# Reading a Phage Coat Protein Surface, One Mutation at a Time

Near the very start of the target chain sits a phenylalanine, a large aromatic side chain lying beside the strands of a sheet. A binder that covers this surface has to deal with it, along with the greasy strand residues around it and the charged and polar groups at the edges. The target is the coat protein from Leviviricetes, possibly one domain of it; these are RNA bacteriophages, whose coat proteins package the viral genome. The structures and the outcomes below are all computed, and no experiment has tested them.

Target sequence: MAFVDPIDIVYNSVTVHLPRVETGGRRSVYKSVDDIFTLTISHTEQKNRVRTVVRLDRTIVVPDPVSAVNDYDTCTIQTVIERPKFGFTMTDVERQSSSMGGLLTNATIDKLFGTES

Starting binder, the first template: SMEEMLERIRRVVREDGDEAEAREVVEEMAEEARRLAGGDEELAERIFNFFMFYFIILMALRQEERRRNQ

The phenylalanine is target F3. The binder is a 70-residue bundle of three helices, and its third helix makes most of the contacts. In the starting model, I56, M59 and Q63 of that helix all touch F3. Each round below changes one or two binder residues and compares the result with the template, meaning the best design so far.

## The third helix across the sheet

Should we expect E45Q/F50Y to leave binding to the target intact, or change it? Leave it intact: predicted binding is about level, and the template stays as it was. Binder E45, early in helix 3, packs on target V10 and S13 and hydrogen-bonds to S13. Q45 keeps all of this and adds a hydrogen bond to the S13 backbone. F50 packs on target G101; Y50 does too, and also hydrogen-bonds to S98. Meanwhile binder D16 stops packing on target M1. The polar gains may simply be too small to matter.

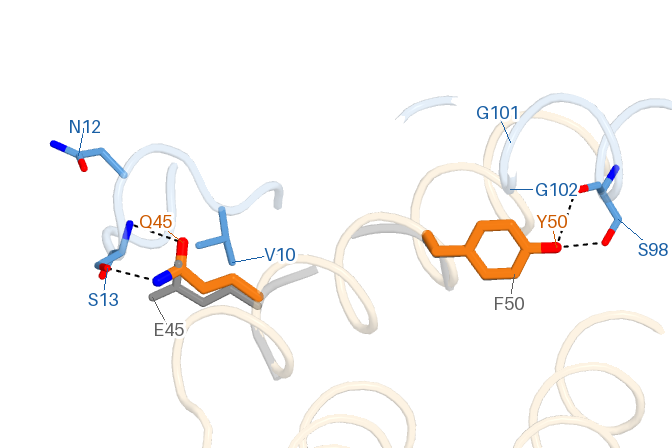
Close-up of E45Q/F50Y, with the old side chains in gray, the new ones in orange and target residues including V10, S13, S98 and G101 in blue. Here and below, any dashes link polar atoms that lie close in one sampled model; the discussion ignores those that don't recur across predictions.

Does I56Y/R68W undermine what the template already does well against the target? Yes, it is predicted to bind worse, so the template is kept. I56 sits mid-helix, packed on target F3, I7 and V54. R68, near the helix end, hydrogen-bonds to the backbone of target K85 while lying close to the like charge of R83. The model does not place either new side chain reliably, so their contacts can't be read. Tyrosine is larger and more polar than isoleucine, which may suit this greasy spot poorly, but R68W could share the blame.

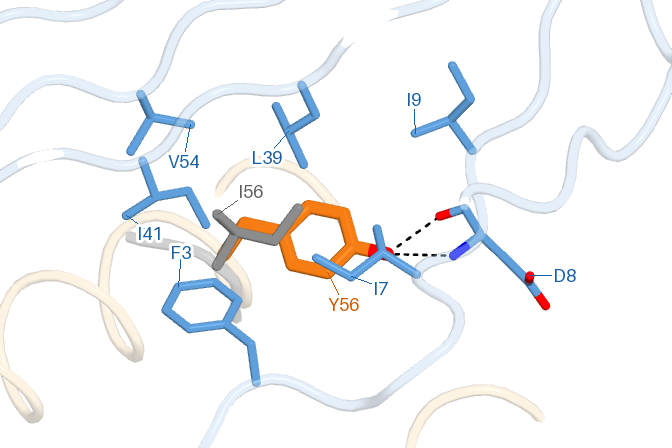
Close-up of I56Y, with target residues including F3, I7, I41 and V54.

Does D16E/A60Q improve complementarity at the interface with the target? No, predicted binding worsens by a large margin, and the template is unchanged. D16, in a loop, hydrogen-bonds to the backbone of target M1 and packs on it. A60, on helix 3, lightly touches F3, I41, H43, T52 and V54. Neither replacement settles into a dependable position in the model. Glutamine is much bigger than alanine and may crowd a tight spot, though the pair doesn't separate its effect from that of D16E.

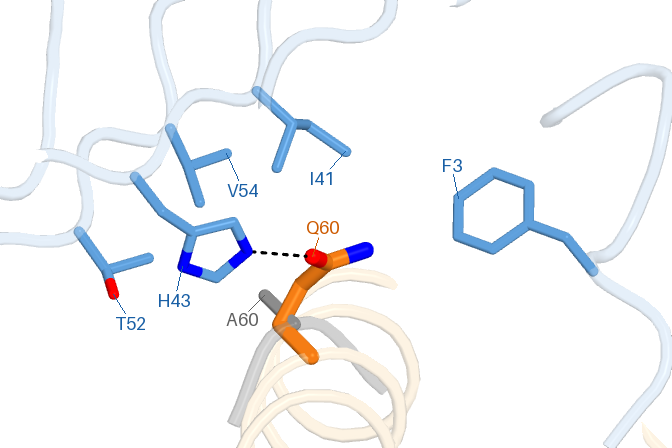
Close-up of A60Q, with target residues F3, I41, H43, T52 and V54.

## The N-terminal stretch and the R26 edge

Does the R14F/A22V variant enhance binding of the binder to the target? No, predicted binding is essentially unaltered, and the template carries on. R14, on helix 1, has no steady partner on the target; F14 packs on M90. A22, on helix 2, only grazes M1 and V4, whereas V22 packs on V4. Other contacts appear as well, such as binder F48 on target D8, while D16 loses its packing on M1. Extra nonpolar contact at these positions seems to add little by itself.

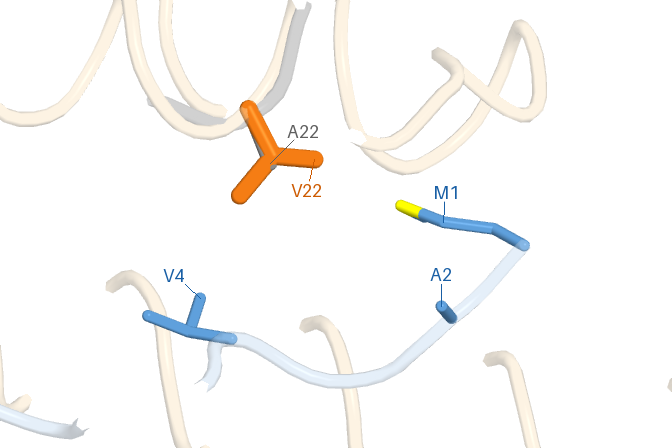
Close-up of A22V, with target residues M1, A2 and V4.

Should we expect D16T/R67K to leave binding intact, or change it? Leave it intact, according to the prediction; the template is retained. T16 merely brushes target M1, giving up the hydrogen bond that D16 makes to its backbone. R67, near the end of helix 3, forms a salt bridge with target E45 and packs on R26 despite their matching charges. K67 moves to target G25 instead, packing there and hydrogen-bonding to its backbone. Binder E64 now pairs with target R83. These exchanges may roughly cancel.

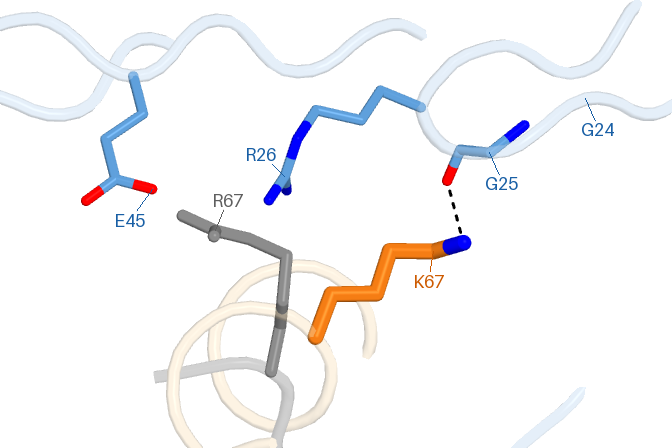
Close-up of R67K, with target residues G24, G25, R26 and E45.

Does R14S/A60W undermine what the template does well? Yes, and severely: the design is predicted to bind far worse, so the template holds. R14 still has no steady target contact to lose. A60 lies against F3 and its strand neighbors, touching them only lightly. The model is unsure where both new side chains go. Tryptophan is far larger than alanine, so crowding is a reasonable suspicion, but R14S came along with it and its share is unknown.

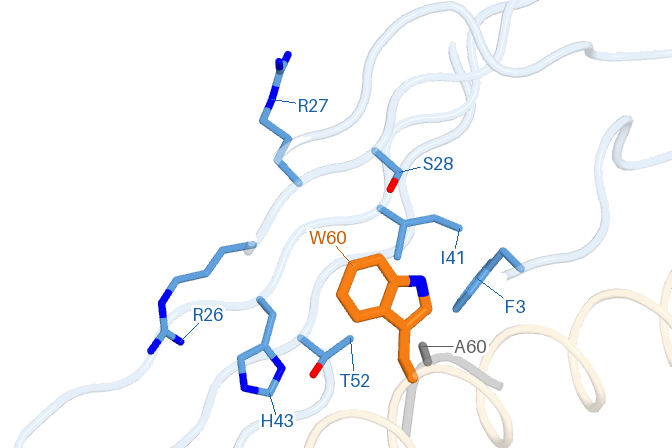
Close-up of A60W, with target residues including F3, R26, I41, H43 and T52.

Does L6F/R67H improve complementarity at the interface with the target? Yes, binding is predicted to improve, and both mutations pass into the new template. Position 6, on helix 1, has no steady target contact before or after. R67 gives up its salt bridge with target E45, yet H67 still packs on R26. Histidine is usually uncharged near neutral pH, so it may ease the repulsion between R67 and R26. Because the two mutations arrived together, L6F can't be ruled out as a contributor.

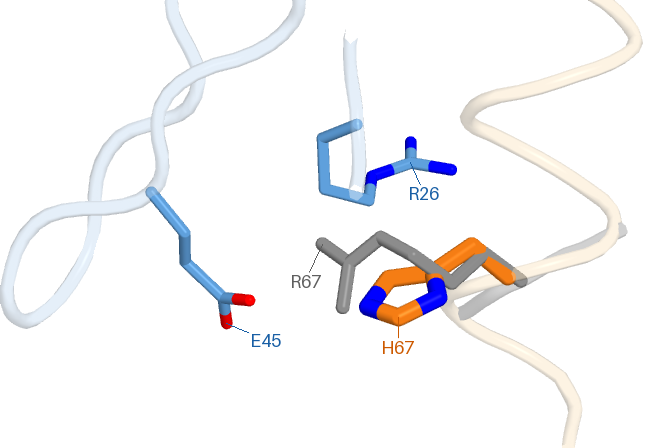
Close-up of R67H, with target residues R26 and E45.

## The E94 helix and the central strands

Does the Y54K/I57T variant enhance binding of the binder to the target? No, predicted binding is about the same, so neither mutation is kept. Y54, on helix 3, starts without a steady partner. K54 packs on target E94, forms a salt bridge with it and hydrogen-bonds to S98. One helical turn along, I57 packs on V54, T79 and I81 of the strands, but T57 only skims I81 and S97. The new charge pairing may be paid for by the lost greasy contact.

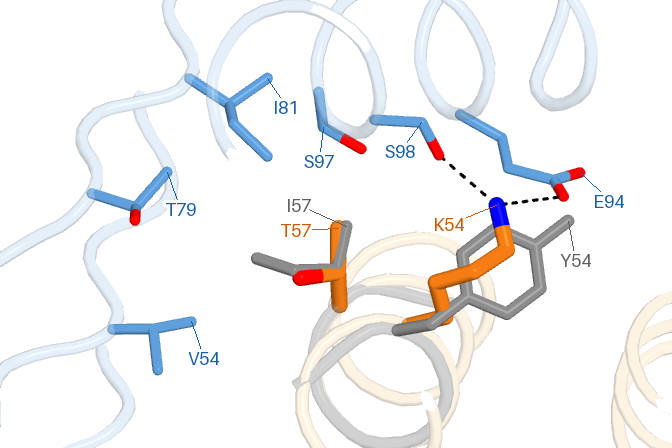
Close-up of Y54K/I57T, with target residues including V54, T79, I81, E94 and S98.

Should D16E/I56G be expected to leave binding intact, or change it? Change it, much for the worse in the prediction, and the template stays. In the current template D16 barely reaches target M1, while I56 packs on F3 and V54. The model gives no trustworthy placement for E16 or G56. Glycine has no side chain with which to fill the space beside F3, a likely cost, although D16E was changed in the same round.

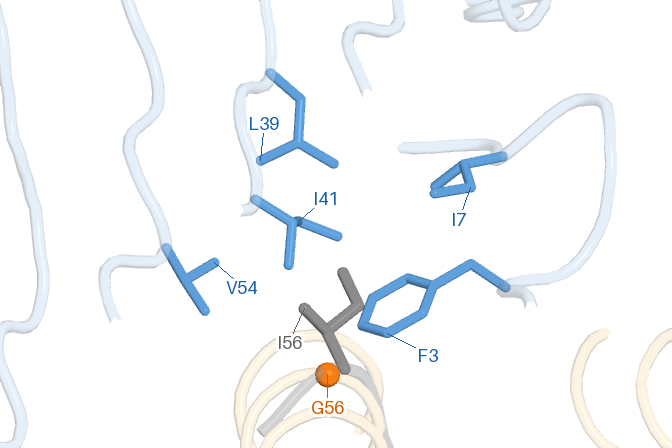
Close-up of I56G, with target residues including F3, I7, I41 and V54.

## The D5 loop and neighboring strands

Does E19N/R23Q undermine what the template already does well against the target? No, it builds on it: binding is predicted to be better, and both mutations are carried forward. E19, on helix 2, sits near target D5, negative beside negative. N19 hydrogen-bonds to the D5 backbone instead. R23 only brushes V4 and D5, while Q23 packs on V4 and hydrogen-bonds to the backbone of D5 and P6. Removing the like charge probably helps, but the round can't divide credit between the two.

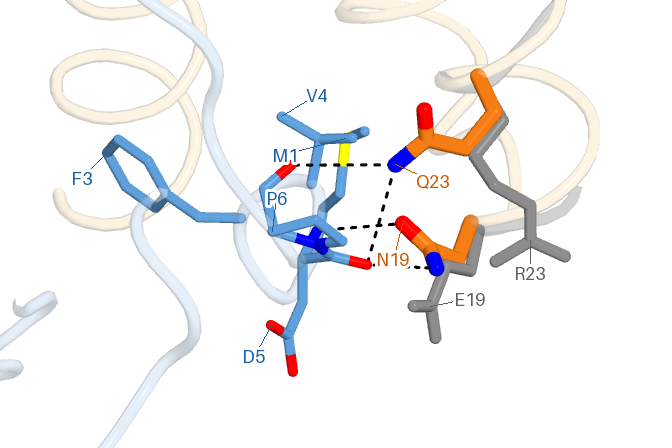
Close-up of E19N/R23Q, with target residues M1, F3, V4, D5 and P6.

Does I57F/L61I improve complementarity at the interface? No, predicted binding is far worse, and the template is left alone. Both positions face the strands from helix 3. F57 keeps the contacts of I57 with target V54, T79 and I81. I61 keeps those of L61 with I81 and V93 but loses M90. One lost contact hardly accounts for so large a drop. The bulk of phenylalanine may strain the fit, but the contacts don't show it.

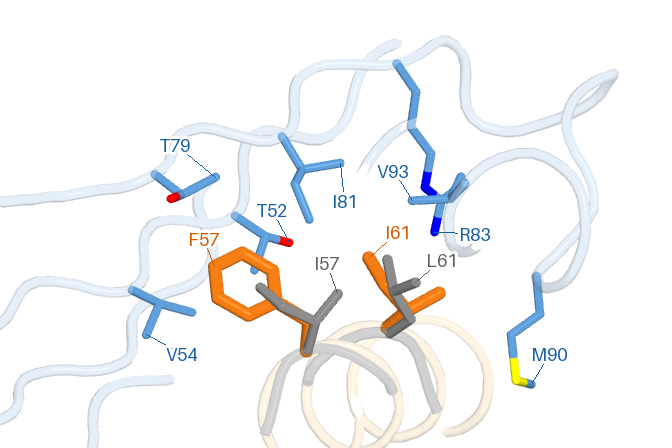
Close-up of I57F/L61I, with target residues including V54, T79, I81, M90 and V93.

Does the Q63D variant enhance binding of the binder to the target? No, it is predicted to reduce binding, so Q63 remains in the template. This residue, late in helix 3, packs on target F3 and hydrogen-bonds to H43. D63 is modelled with the same two contacts, and the small shifts elsewhere, a gain at I7 and a loss at M90, don't explain the result. Aspartate is shorter and negatively charged, and perhaps a neutral side chain is preferred here.

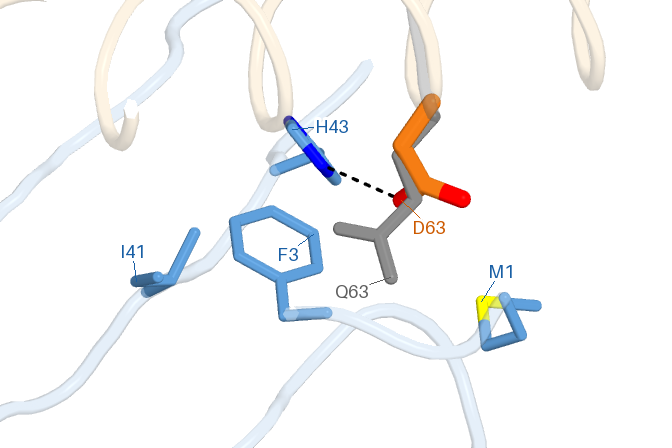
Close-up of Q63D, with target residues M1, F3, I41 and H43.

Should we expect N19D to leave binding intact, or change it? Change it, for the worse in the prediction; the template keeps N19. The hydrogen bond from N19 to the D5 backbone disappears, and D19 only grazes target A2 and F3. Q23, unchanged itself, also loses its contacts with V4, D5 and P6. With no second mutation in play, the drop belongs to this one. Returning a negative charge to the neighborhood of D5 is the likely reason.

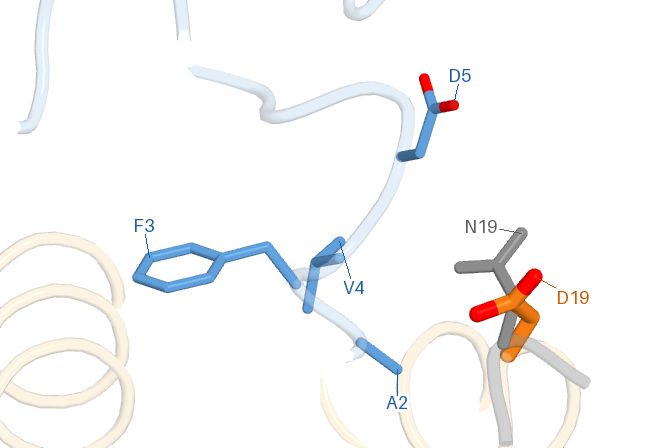
Close-up of N19D, with target residues A2, F3, V4 and D5.

## From the D8 strand to the far edges

Does F48Y undermine what the template does well against the target? No, it builds on it, with better predicted binding, and Y48 enters the template. F48, near the start of helix 3, packs on target D8 and V10. Y48 keeps both contacts and adds a hydrogen bond to the D8 backbone. Binder E45 loses its hydrogen bond to the S13 backbone, evidently a tolerable cost. This mutation stands alone, so the gain is its own, and the added hydroxyl group is the probable source.

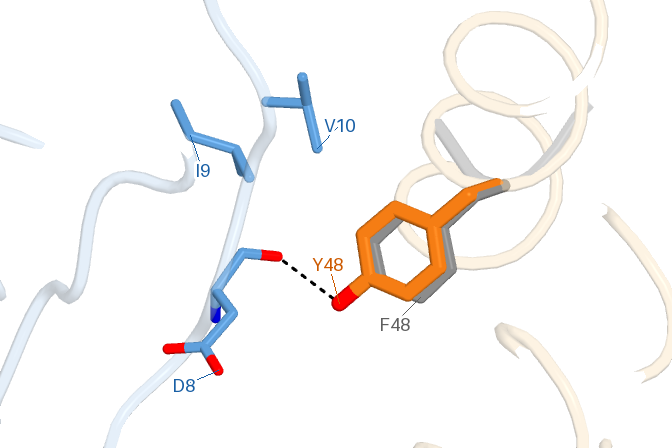
Close-up of F48Y, with target residues D8, I9 and V10.

Does A60N/R62D improve complementarity at the interface with the target? No, predicted binding falls sharply, and the template is kept. On paper N60 looks richer than A60: it packs on target F3, H43 and T52 and hydrogen-bonds to H43. R62 and D62 both make only glancing contact. Elsewhere, Q23 stops packing on V4 and L61 on I81. The contacts at position 60 don't explain the fall. Asparagine's greater size may disturb the surrounding fit, but R62D is a possible culprit too.

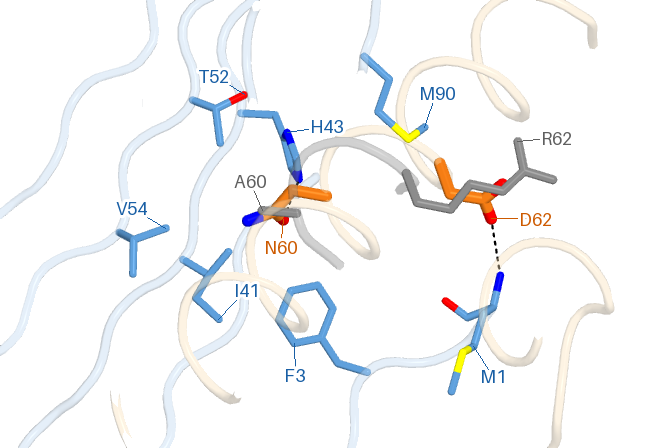
Close-up of A60N/R62D, with target residues including F3, H43, T52 and M90.

Does the L43E/Y54Q variant enhance binding of the binder to the target? Yes, it is predicted to enhance binding, and both mutations join the template. Position 43 has no steady target contact either way. Y54 barely meets E94, whereas Q54 hydrogen-bonds to the E94 backbone and to S97, and packs on S97 and S98. The salt bridge to E94 passes from binder R14 to R10. Glutamine's polar side chain seems well matched to this polar patch, though L43E may contribute.

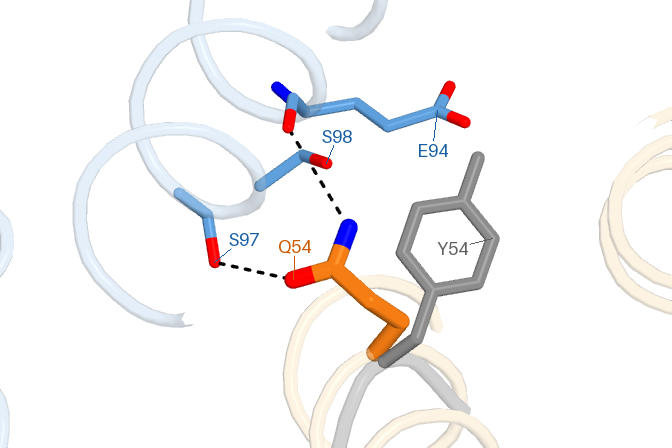
Close-up of Y54Q, with target residues E94, S97 and S98.

Should we expect N19R/N49F to leave binding intact, or change it? Change it, greatly for the worse by prediction, so the template stands. N19 hydrogen-bonds to the backbone of target D5; N49, on helix 3, does the same to V10 and packs on it. Where R19 and F49 would sit is unclear in the model. Phenylalanine's side chain can't form the hydrogen bond that N49 makes, which may be part of the trouble, but the two mutations are not separated.

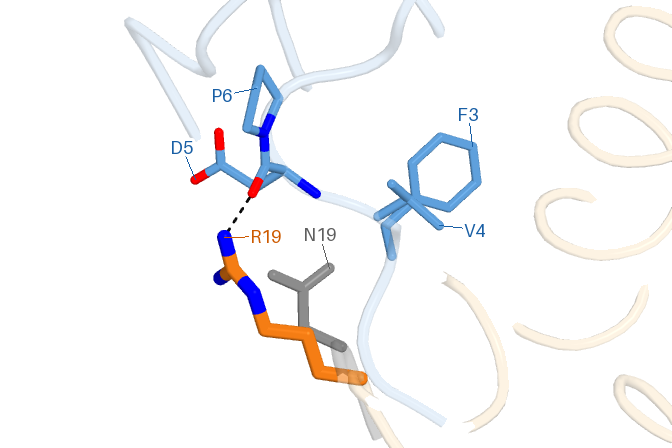
Close-up of N19R, with target residues F3, V4, D5 and P6.

Does L58G/E64K undermine what the template does well? Yes, predicted binding is worse, and the template is unchanged. L58 packs on target M90 and E94, while G58 scarcely touches E94. E64 packs on H43 and V50 and forms a salt bridge with R83. K64 keeps the packing and pairs with target E45 instead, but lies near the like charge of R26. Losing the leucine side chain probably costs nonpolar contact; how much E64K adds to the damage is unresolved.

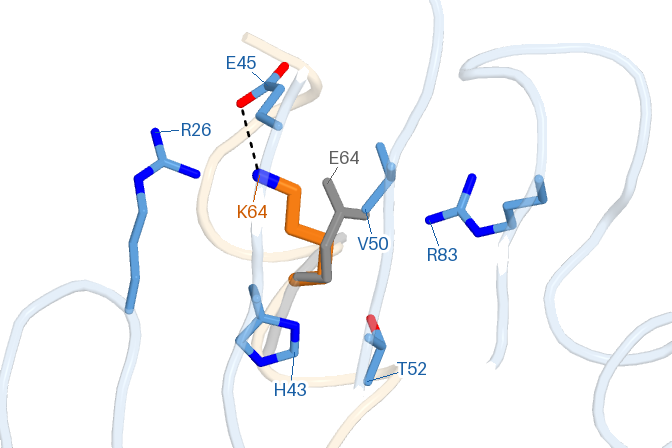
Close-up of E64K, with target residues including R26, H43, E45, V50 and R83.

Does R10L/I57L improve complementarity at the interface with the target? No, binding is predicted to worsen, and the template remains. R10, on helix 1, packs on target E94 and forms a salt bridge with it; L10 only brushes M90 and T91. I57 packs on V54 and I81, but L57 keeps only V54. Q54 also loses its packing on S97. Leucine carries no charge to pair with E94, a plausible cause, though I57L may matter as well.

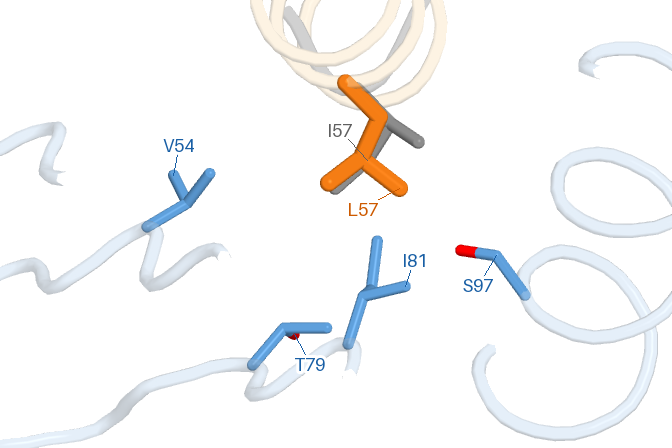
Close-up of I57L, with target residues V54, T79, I81 and S97.

## The design that remains

The best design is the template that came out of the L43E/Y54Q round. It differs from the start by L6F, E19N, R23Q, L43E, F48Y, Y54Q and R67H, and is predicted to bind far better than the starting binder.

Final binder: SMEEMFERIRRVVREDGDNAEAQEVVEEMAEEARRLAGGDEEEAERIYNFFMFQFIILMALRQEERHRNQ

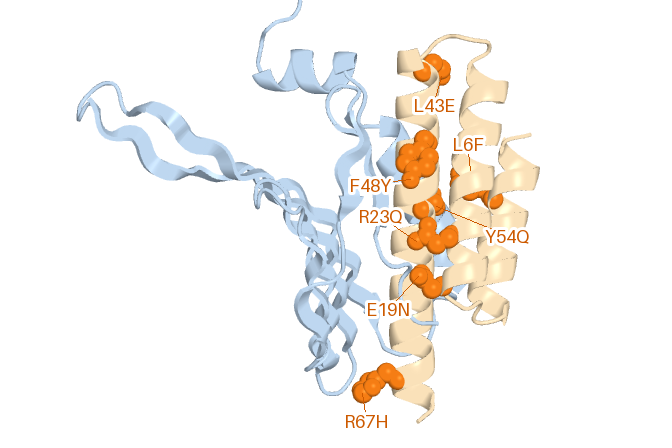
The whole final complex, with the target in pale blue, the binder in pale orange and the side chains that differ from the start shown as orange spheres.

## What this target wants from a binder

The predictions favor a third helix that lays nonpolar side chains over F3 and the strands, with polar groups placed where the target offers backbone or charge. The clearest lessons come from mutations tested alone. Position 48 favors tyrosine, which packs on D8 and V10 and also hydrogen-bonds to the D8 backbone. Position 19 favors neutral asparagine over aspartate beside D5. Position 63 favors neutral glutamine near F3 and H43, even though the contacts don't reveal why.

Other lessons are softer, because mutations came in pairs. Position 56 appears to want a mid-sized nonpolar side chain, since designs with tyrosine or glycine there both fared worse. Position 60 appears to want something small: glutamine, tryptophan and asparagine all appeared in designs that fell far behind. Leucine at 58, isoleucine at 57 and asparagine at 49 look worth keeping, although I57T came out level alongside Y54K. Around E94, S97 and S98, the predictions favor arginine at 10 and glutamine at 54. Beside R26, histidine at 67 arrived with a gain, shared with L6F.

What to avoid, on this evidence, is negative charge next to D5, bulk at position 60, and trading away the nonpolar cover over F3 and the strands. A fuller list of contacts is not a safe guide either: A60N/R62D gained several at position 60 and was still predicted to bind far worse.